Interviewer: What surface of the target does the binder cover?

Designer: The target is a GNAT family acetyltransferase from Sharpea. The binder, a nanobody, covers a mostly helical face of mixed nonpolar and charged side chains, and reaches a neighbouring strand and loop. Every structure and binding outcome here is computed rather than measured.

Interviewer: The target sequence is: MKQNVIIRRYQKVDLEDVKNICIATASERARREEKHRQFTLYMYCLPYLERERALVAEVDGVVVGYVLYTLDYALFIKHMQPYMSKIEAISQEYSLRMRHEHDLYARFQNDYPAHLHIDCLPGYTGLGIGSQLIETMADDLKDEVNGVMLGVSKTNQGAINFYKKHDFDILDEDNAGYVMGRQLKKTTECGLDGCNDAIHK

The starting nanobody, our baseline, is: EVQLLESGGGEVQPGGSLRLSCAASGFTDSSNSSSWYRQAPGKQREWVSVIYGGGLTNYAESVKGRFTISRDNAKNTLYLQMSSLRAEDTAVYYCAKLEYSGGTVRYYWGQGTLVTVKP

Modelled complex:
């Protein structure tokens, strides 16, 4: 069944729809427990909507998915600082989850300065929305940054397969998840001599 | 084996200053997130400050502007410079650090150092 899918930039009027998708696609614990919901929004949603880039997917005028992405992880972390302070204040459990993820990303930020979160409502999987979001983001970034990274749970084999299909490779892992990265197209001006990275920042 | 050893605690008058140190040994990466917590008598342990793996710092609201966290990766040492101390800062101060080894993430604590701010 063909449906009219539109990929467009996030606008401020989309805020509540994006928050609702973030919670609806998160763990059941995020839907049941206020502290876990706060952590989910502070860690994976709200910081990306202030100064970073975002695309939304519409199906028949309804926002059903998004990709939230950054260009410069080190700069993003500075801007995220108020949200990081809120997370530290929730509990030690969430402090440790946040610190671990940020420490892990910091190792890869030179080769993969961009990072992303992507979610689609369950009733809209299978329409190629995730593929359109990822590839539109990649096209937006390809002349600006060398690479993009993400984190994914080891238990989410569907997402892992999806990312591999979209040229993400596993960079690192721990007992809970993977960091995956995709090199983006860049202009190489090297001849026979050594080169600096062609991506300007 | 992994160890964290705090030092620099003691007695101080209100408005005074102290510098706490935390020597780390046995960690594979000196730049992982490191933090300070404190526990006053009869209270739950509370977060004070953190320095993240990328070098960014953050502070609990109650100490912001008075305390400064820093670290020296070459010496594997974490610091907490405390200024404008108040009676409510009296607590045992603990350092803590993440360790990543063999795909496992663990969080280690020191034994603590006592800070007493006398009225």
């Amino acid at each position: 069944m063909k449906q009219n899918v539109i990929i467009r930039r996030y606008q401020k009027v989309d805020l509540e729809d994006v928050k609702n998708i973030c919670i609806a696609t998160a763990s059941e614990r995020a839907r049941r427990e206020e502290k876990h919901r706060q952590f989910t929004l502070y860690m994976y949603c709200l910081p990306y909507l202030e100064r970073e880039r975002a695309l939304v997917a519409e199906v028949d005028g309804v926002v059903v998915g998004y990709v939230l992405y950054t260009l410069d992880y080190a700069l993003f972390i500075k801007h995220m600082q108020p949200y990081m302070s809120k997370i530290e204040a929730i509990s030690q459990e969430y402090s440790l989850r946040m610190r671990h993820e940020h420490d892990l990303y910091a190792r890869f930020q030179n080769d993969y300065p961009a990072h992303l979160h992507i979610d689609c409502l369950p009733g809209y999987t299978g329409l190629g929305i995730g593929s359109q979001l990822i590839e539109t983001m990649a096209d937006d970034l390809k002349d600006e940054v060398n690479g993009v990274m993400l984190g994914v749970s080891k238990t989410n084999q569907g997402a892992i397969n999806f990312y591999k299909k979209h040229d993400f490779d596993i960079l690192d892992e721990d007992n809970a998840g993977y960091v995956m990265g995709r090199q983006l197209k860049k202009t190489t001006e090297c001849g026979l001599d050594g080169c600096n990275d062609a991506i300007h920042k | 084996e992994v160890q964290l050893l705090e030092s620099g605690g003691g007695e101080v008058q209100p408005g005074g200053s102290l510098r706490l140190s935390c020597a780390a040994s046995g960690f594979t990466d000196s730049s992982n997130s490191s933090s300070w917590y404190r526990q006053a008598p009869g209270k739950q342990r509370e977060w004070v400050s953190v320095i993240y793996g990328g070098g960014l710092t953050n502070y609990a609201e109650s100490v912001k502007g008075r305390f400064t966290i820093s670290r020296d990766n070459a010496k594997n040492t974490l610091y907490l410079q405390m200024s404008s101390l108040r009676a409510e800062d009296t607590a045992v101060y603990y350092c803590a650090k993440l360790e990543y080894s063999g795909g496992t993430v663990r969080y280690y604590w020191g034994q603590g150092t006592l800070v007493t701010v006398k009225p």

Numbering runs sequentially along each chain, with no antibody scheme. What happens with S33Q in CDR1 and Y100H in CDR3?

Designer: Predicted affinity falls sharply. In the baseline, binder Ser33 and Tyr100 both hydrogen-bond to target Asp103, and rest against target Arg99 and His100, respectively. The mutant has no reliable placement. A longer glutamine and a shorter histidine may both miss that carboxylate, but their effects can't be separated.

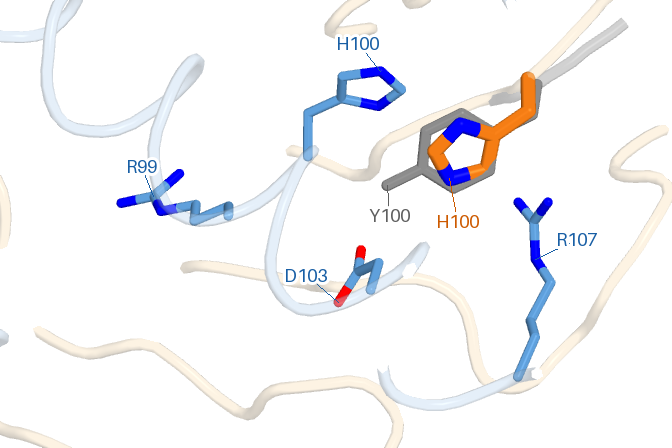
Y100H on the baseline pose, with the old side chain gray, the new one orange, and target residues including His100 and Asp103 blue. In every panel, a dashed line is a polar contact in that particular model; the text follows the consensus of the predictions, so the two can differ.

Interviewer: What about N32D in CDR1 with G103N in CDR3?

Designer: That mutant is predicted to bind much worse. Binder Asn32 grazes target Asp103 and Arg107, while binder Gly103 shares a backbone hydrogen bond with target Asn175. After the substitutions, the docking is uncertain. The new aspartate may be repelled by Asp103, or replacing glycine may disturb the loop.

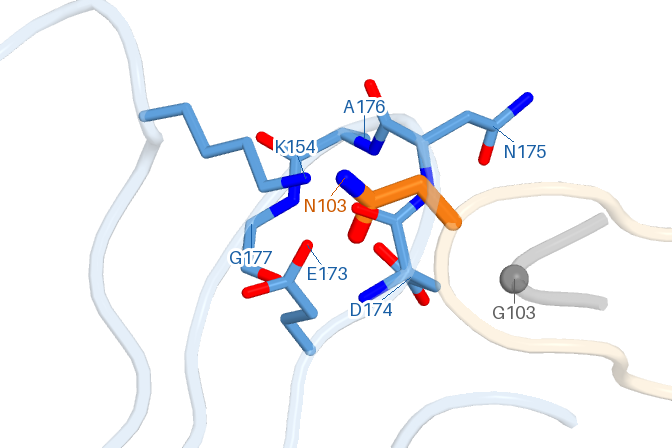
G103N overlaid on the baseline pose near target Glu173, Asp174 and Asn175.

Interviewer: And V50L with Y52W, both in CDR2?

Designer: They come out far behind in the prediction. Binder Val50 touches target Arg99, and binder Tyr52 sits among target Met84, Met98 and Arg99 while hydrogen-bonding to Glu88. No dependable complex emerges for the mutant. Both replacements are larger, so crowding is plausible.

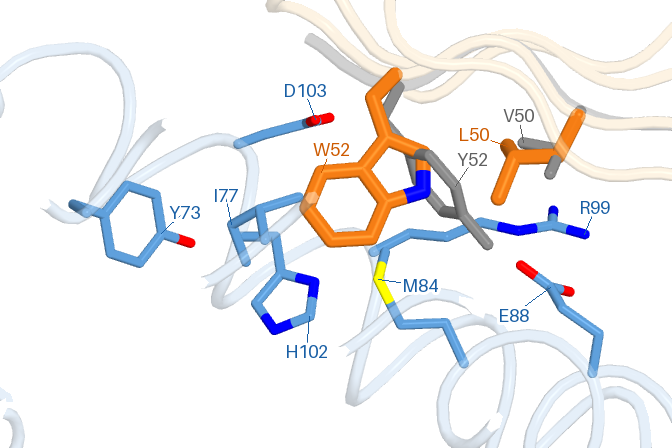
Y52W and V50L on the baseline pose, with target Met84, Glu88 and Arg99.

Interviewer: How does L56N in CDR2 fare?

Designer: It is expected to be a much weaker binder. Binder Leu56 lies against target Ile77, Lys78, Gln81 and Met84, whereas the mutant can't be placed with confidence. Asparagine is similar in size but polar, which suggests this helical patch prefers a hydrocarbon side chain.

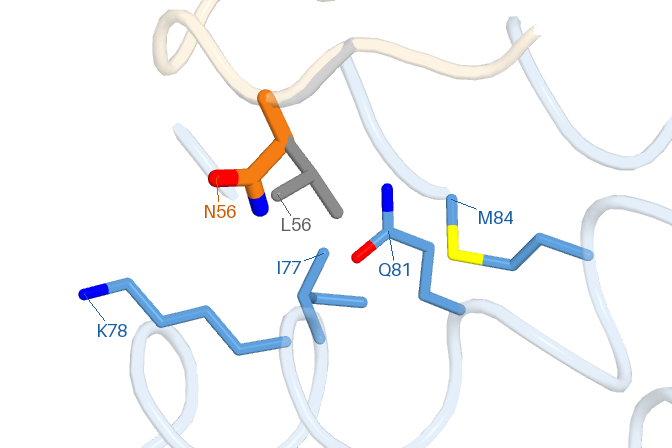
L56N on the baseline pose beside target Ile77, Lys78, Gln81 and Met84.

Interviewer: What does Y52I do?

Designer: Predicted affinity drops steeply, and the binding mode becomes unclear. Isoleucine is hydrophobic, but it has neither the flat ring that lies against the target's methionines and Arg99 nor the hydroxyl that reaches its Glu88. Greasiness alone seems insufficient here.

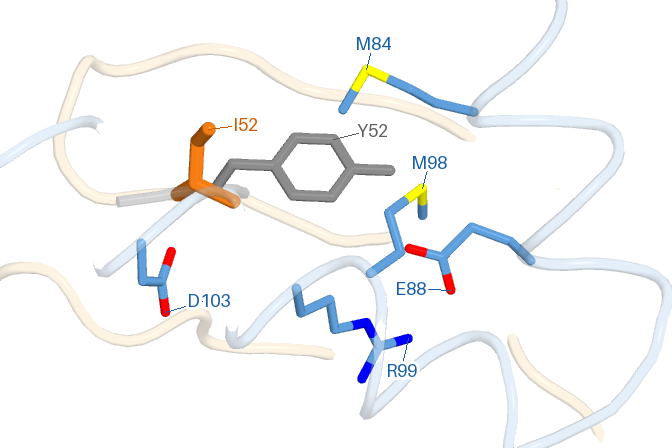
Y52I on the baseline pose among target Met84, Glu88, Met98 and Arg99.

Interviewer: And V50I?

Designer: The mutant is predicted to bind far worse. Valine's contact with target Arg99 gives way to an unresolved complex, although isoleucine adds only one carbon. My inference is that there is very little spare room at this position.

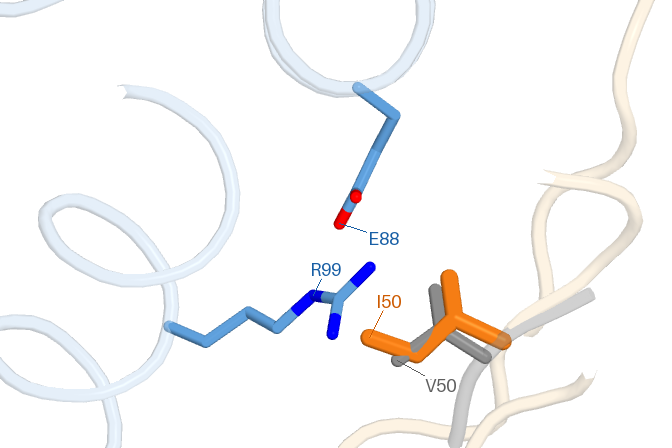
V50I with target Glu88 and Arg99.

Interviewer: How about V105K in CDR3?

Designer: It lands far behind the baseline in the prediction. Binder Val105 rests on target His100, and the lysine version finds no convincing arrangement. A long, charged side chain probably pays to shed water where a compact nonpolar one fits easily.

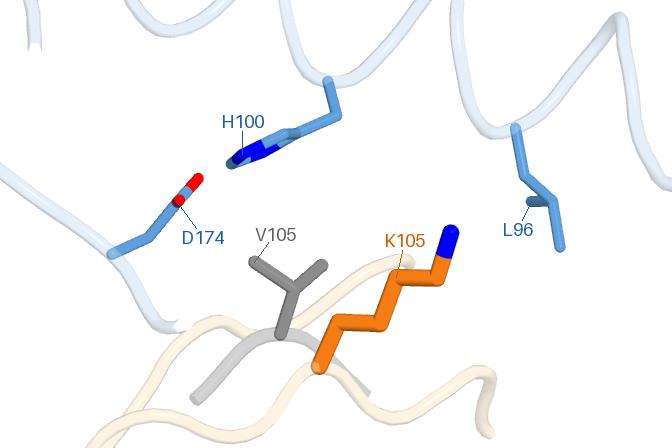
V105K on the baseline pose near target Leu96, His100 and Asp174.

Interviewer: What comes of V50Y?

Designer: Predicted affinity falls a long way. A bulky ring replaces the small valine beside target Arg99, and there is no trustworthy structure to read contacts from. Together with the isoleucine and the paired leucine substitution, this points to a size limit.

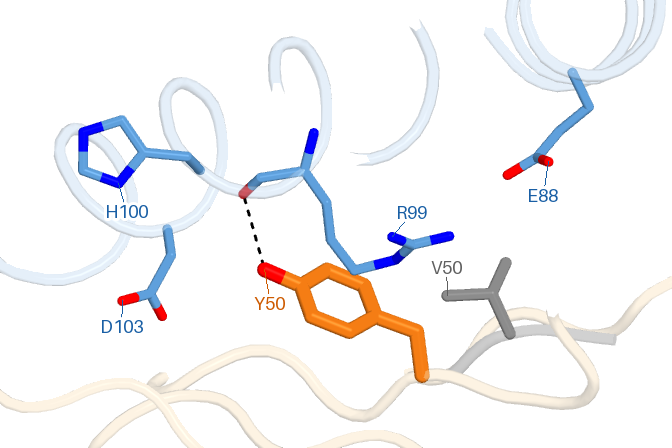
V50Y with target Glu88, Arg99, His100 and Asp103.

Interviewer: What about Y52F together with Y107L in CDR3?

Designer: This is expected to be a far weaker binder. The substitutions remove the hydroxyls that link binder Tyr52 to target Glu88 and binder Tyr107 to target Arg99, along with the Tyr107 ring that meets target Gln92 and Leu96. The mutant's position is uncertain, and this pair alone can't tell us which loss matters.

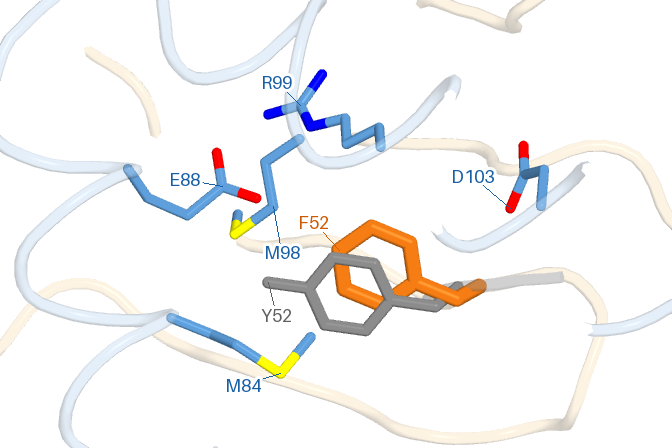
Y52F on the baseline pose, with target Met84, Glu88, Met98 and Arg99.

Interviewer: And L56I together with Y107L?

Designer: Predicted affinity rises greatly, and both substitutions enter the baseline. Binder Ile56 keeps target Ile77, Lys78 and Gln81 but leaves Met84. Binder Leu107 keeps only target Gln92, and binder Val50 gains contact with target Glu88.

Those contacts don't readily explain so large a gain. Isoleucine branches nearer the backbone and may sit more firmly on the helix, but neither substitution is isolated. Since Leu107 is tolerated here, suspicion for the previous mutant shifts toward Y52F.

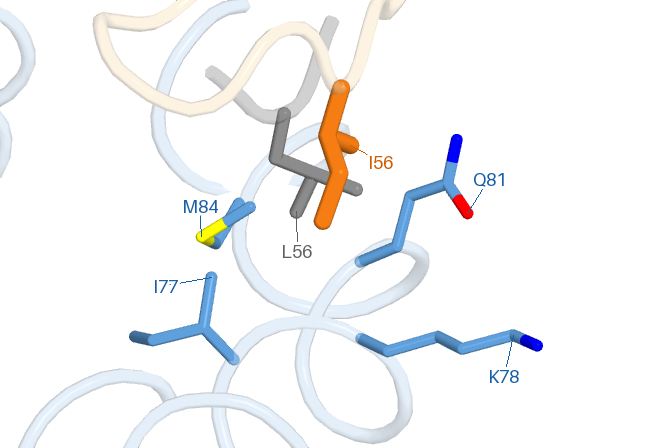
L56I beside target Ile77, Lys78, Gln81 and Met84.

Interviewer: What does G103I do on that baseline?

Designer: It is predicted to bind better, and it is carried forward. Binder Gly103 holds target Asn175 through backbone hydrogen bonding, whereas Ile103 lays a side chain against target Asp174 and Asn175. Elsewhere, binder Trp47 and the Tyr59 backbone engage target Ser85, and binder Tyr100 trades a hydrogen bond to the target's Glu173 backbone for one to its Asp103. Binder Ser33 and Tyr37 loosen their hold on target Arg99. The added packing and these adjustments apparently outweigh the losses.

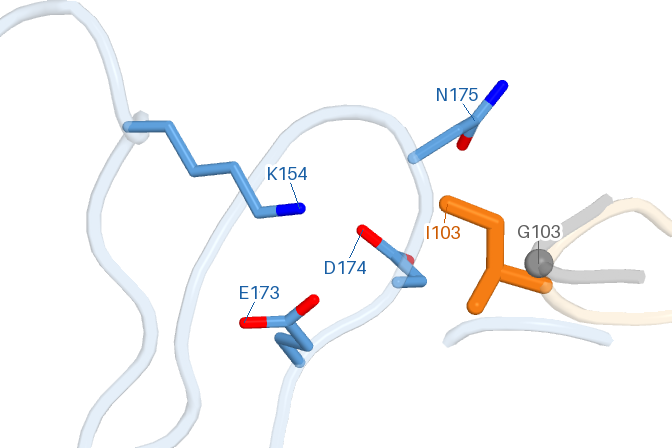
G103I with target Lys154, Glu173, Asp174 and Asn175.

Interviewer: How do I56S and Y100D fare together?

Designer: The pair comes out far behind in the prediction. Binder Ser56 only brushes target Gln81, leaving isoleucine's patch largely uncovered. Binder Asp100 puts a negative charge near target Asp103, where tyrosine offers a hydrogen bond. The nanobody shifts, also losing contacts with target Met98 and Asp174. Repulsion and lost packing could both contribute.

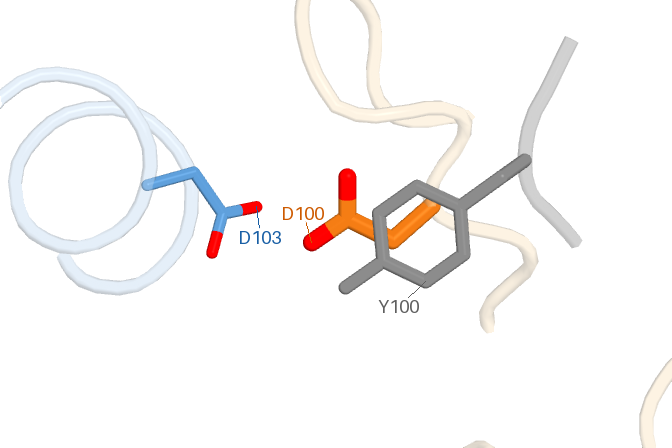
Y100D near target Asp103, with the baseline binder laid onto the mutant's pose.

Interviewer: What about I56V?

Designer: It is predicted to bind much worse. Binder Val56 still touches target Ile77, Lys78 and Gln81, and even adds Met84, so the local contacts don't explain the result. Further away, binder Ser33 regains target Arg99 and Asp103, while binder Trp47 loses target Ser85 and Ala89, and binder Tyr59 loses its backbone bond to Ser85. The shorter side chain may seat the whole nanobody less favorably.

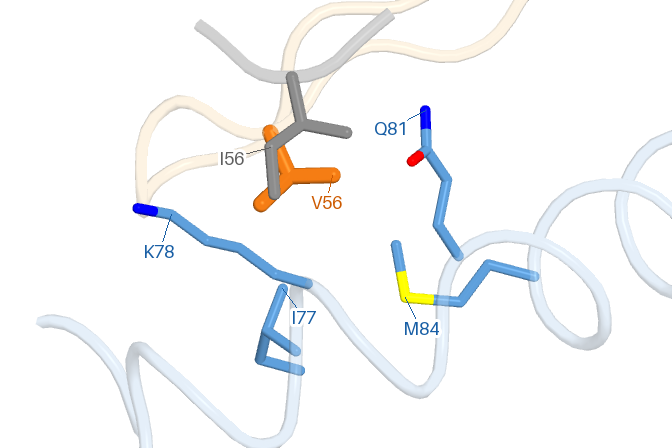
I56V with target Ile77, Lys78, Gln81 and Met84.

Interviewer: And I56A?

Designer: Predicted affinity falls heavily. Alanine's methyl group scarcely reaches target Ile77 and Gln81. Binder Ser33 again gains contacts, but binder Trp47 comes off target Ser85 and Ala89, and binder Tyr52 loses its packing against target Glu88. Position 56 seems to need enough bulk to span the gap.

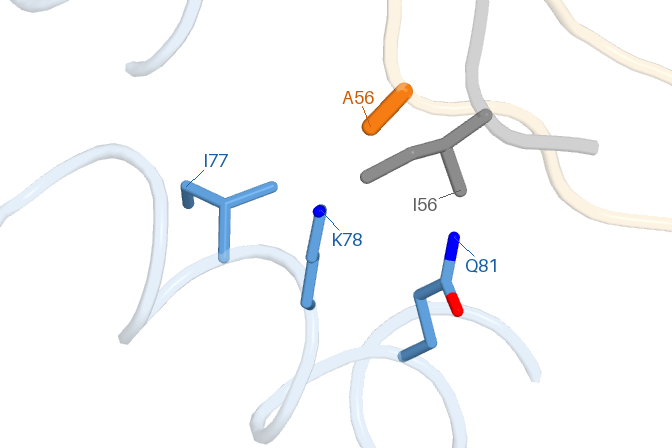
I56A beside target Ile77, Lys78 and Gln81.

Interviewer: What happens when Y52F is paired with T104R in CDR3?

Designer: The mutant is expected to be a much weaker binder. Binder Thr104 only skims target Asn175, while Tyr52 hydrogen-bonds to target Glu88, which phenylalanine cannot do. No clear docking results. Arginine's bulk could interfere, but the missing hydroxyl is common to both Y52F mutants, making it a reasonable suspect.

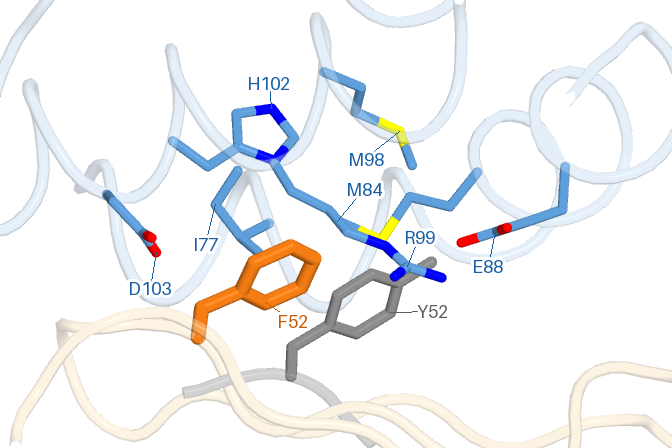
Y52F among target Met84, Glu88, Met98 and Arg99.

Interviewer: How about S33Y with I56D?

Designer: The prediction puts it far behind. Binder Ser33 lightly touches target Arg99 in this baseline, and Ile56 covers the patch around target Ile77. The mutant has no settled orientation. Tyrosine may be too large for serine's space, and aspartate would bring charge onto nonpolar surface, even with target Lys78 nearby.

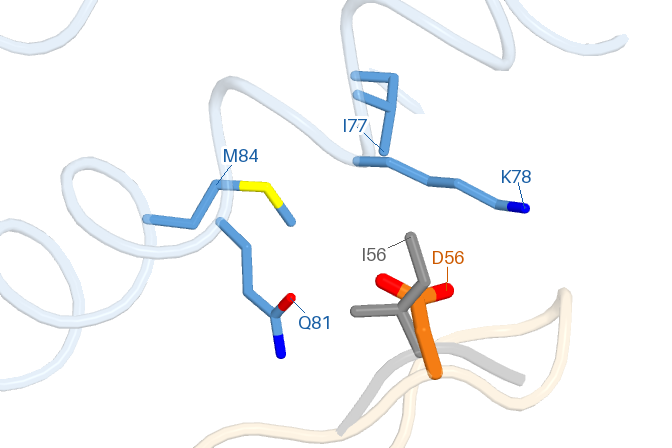
I56D on the baseline pose near target Ile77, Lys78, Gln81 and Met84.

Interviewer: And Y52I with I56F?

Designer: That combination is predicted to bind far worse. It removes the binder's ring and hydroxyl beside target Glu88, adds a ring by target Ile77, and leaves the complex poorly defined. Y52I alone is very costly on the starting design, so this says little about phenylalanine at position 56.

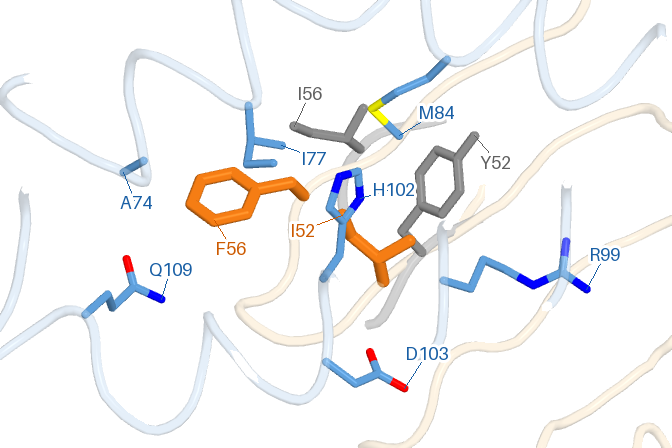
Y52I and I56F with target Ile77, Met84 and Arg99.

Interviewer: Which design ranks highest overall?

Designer: The one carrying L56I, G103I and Y107L. It is predicted to bind far better than the start, with a confidently modelled interface.

Its sequence is: EVQLLESGGGEVQPGGSLRLSCAASGFTDSSNSSSWYRQAPGKQREWVSVIYGGGITNYAESVKGRFTISRDNAKNTLYLQMSSLRAEDTAVYYCAKLEYSGITVRLYWGQGTLVTVKP

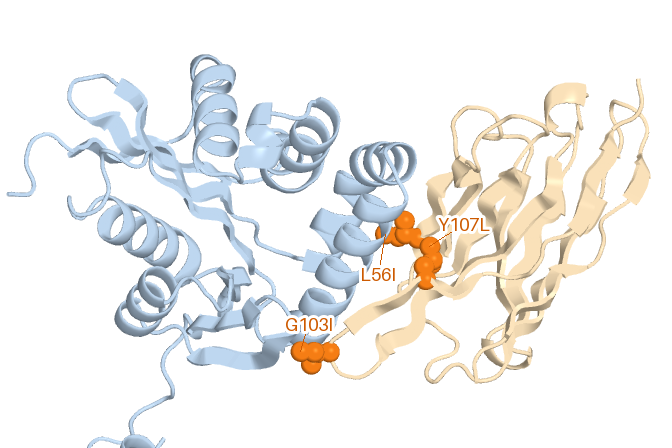
The whole complex, with the target pale blue, the binder pale orange, and L56I, G103I and Y107L as orange spheres.

Interviewer: So what does this target want from a binder?

Designer: The predictions favor a closely fitted CDR2 against the helices. That means tyrosine at binder position 52, with its ring against target Met84, Met98 and Arg99 and its hydroxyl on Glu88. It also means a small valine at 50 and a medium-sized aliphatic residue at 56, where the best design has isoleucine.

In CDR3, they favor Tyr100 hydrogen-bonding to target Asp103, Ile103 against target Asp174 and Asn175, and compact, nonpolar Val105 by target Leu96 and His100. Leucine at 107 is supported only in combination with Ile56. The binder's Ser35, Trp47, residues 57 to 59, Leu98 and Trp109 complete the modelled interface, though no mutant tests them.

The predictions argue against enlarging position 50, replacing Tyr52, making position 56 small or polar, and putting lysine at 105. On evidence from a paired substitution, they also disfavor a negative charge facing target Asp103.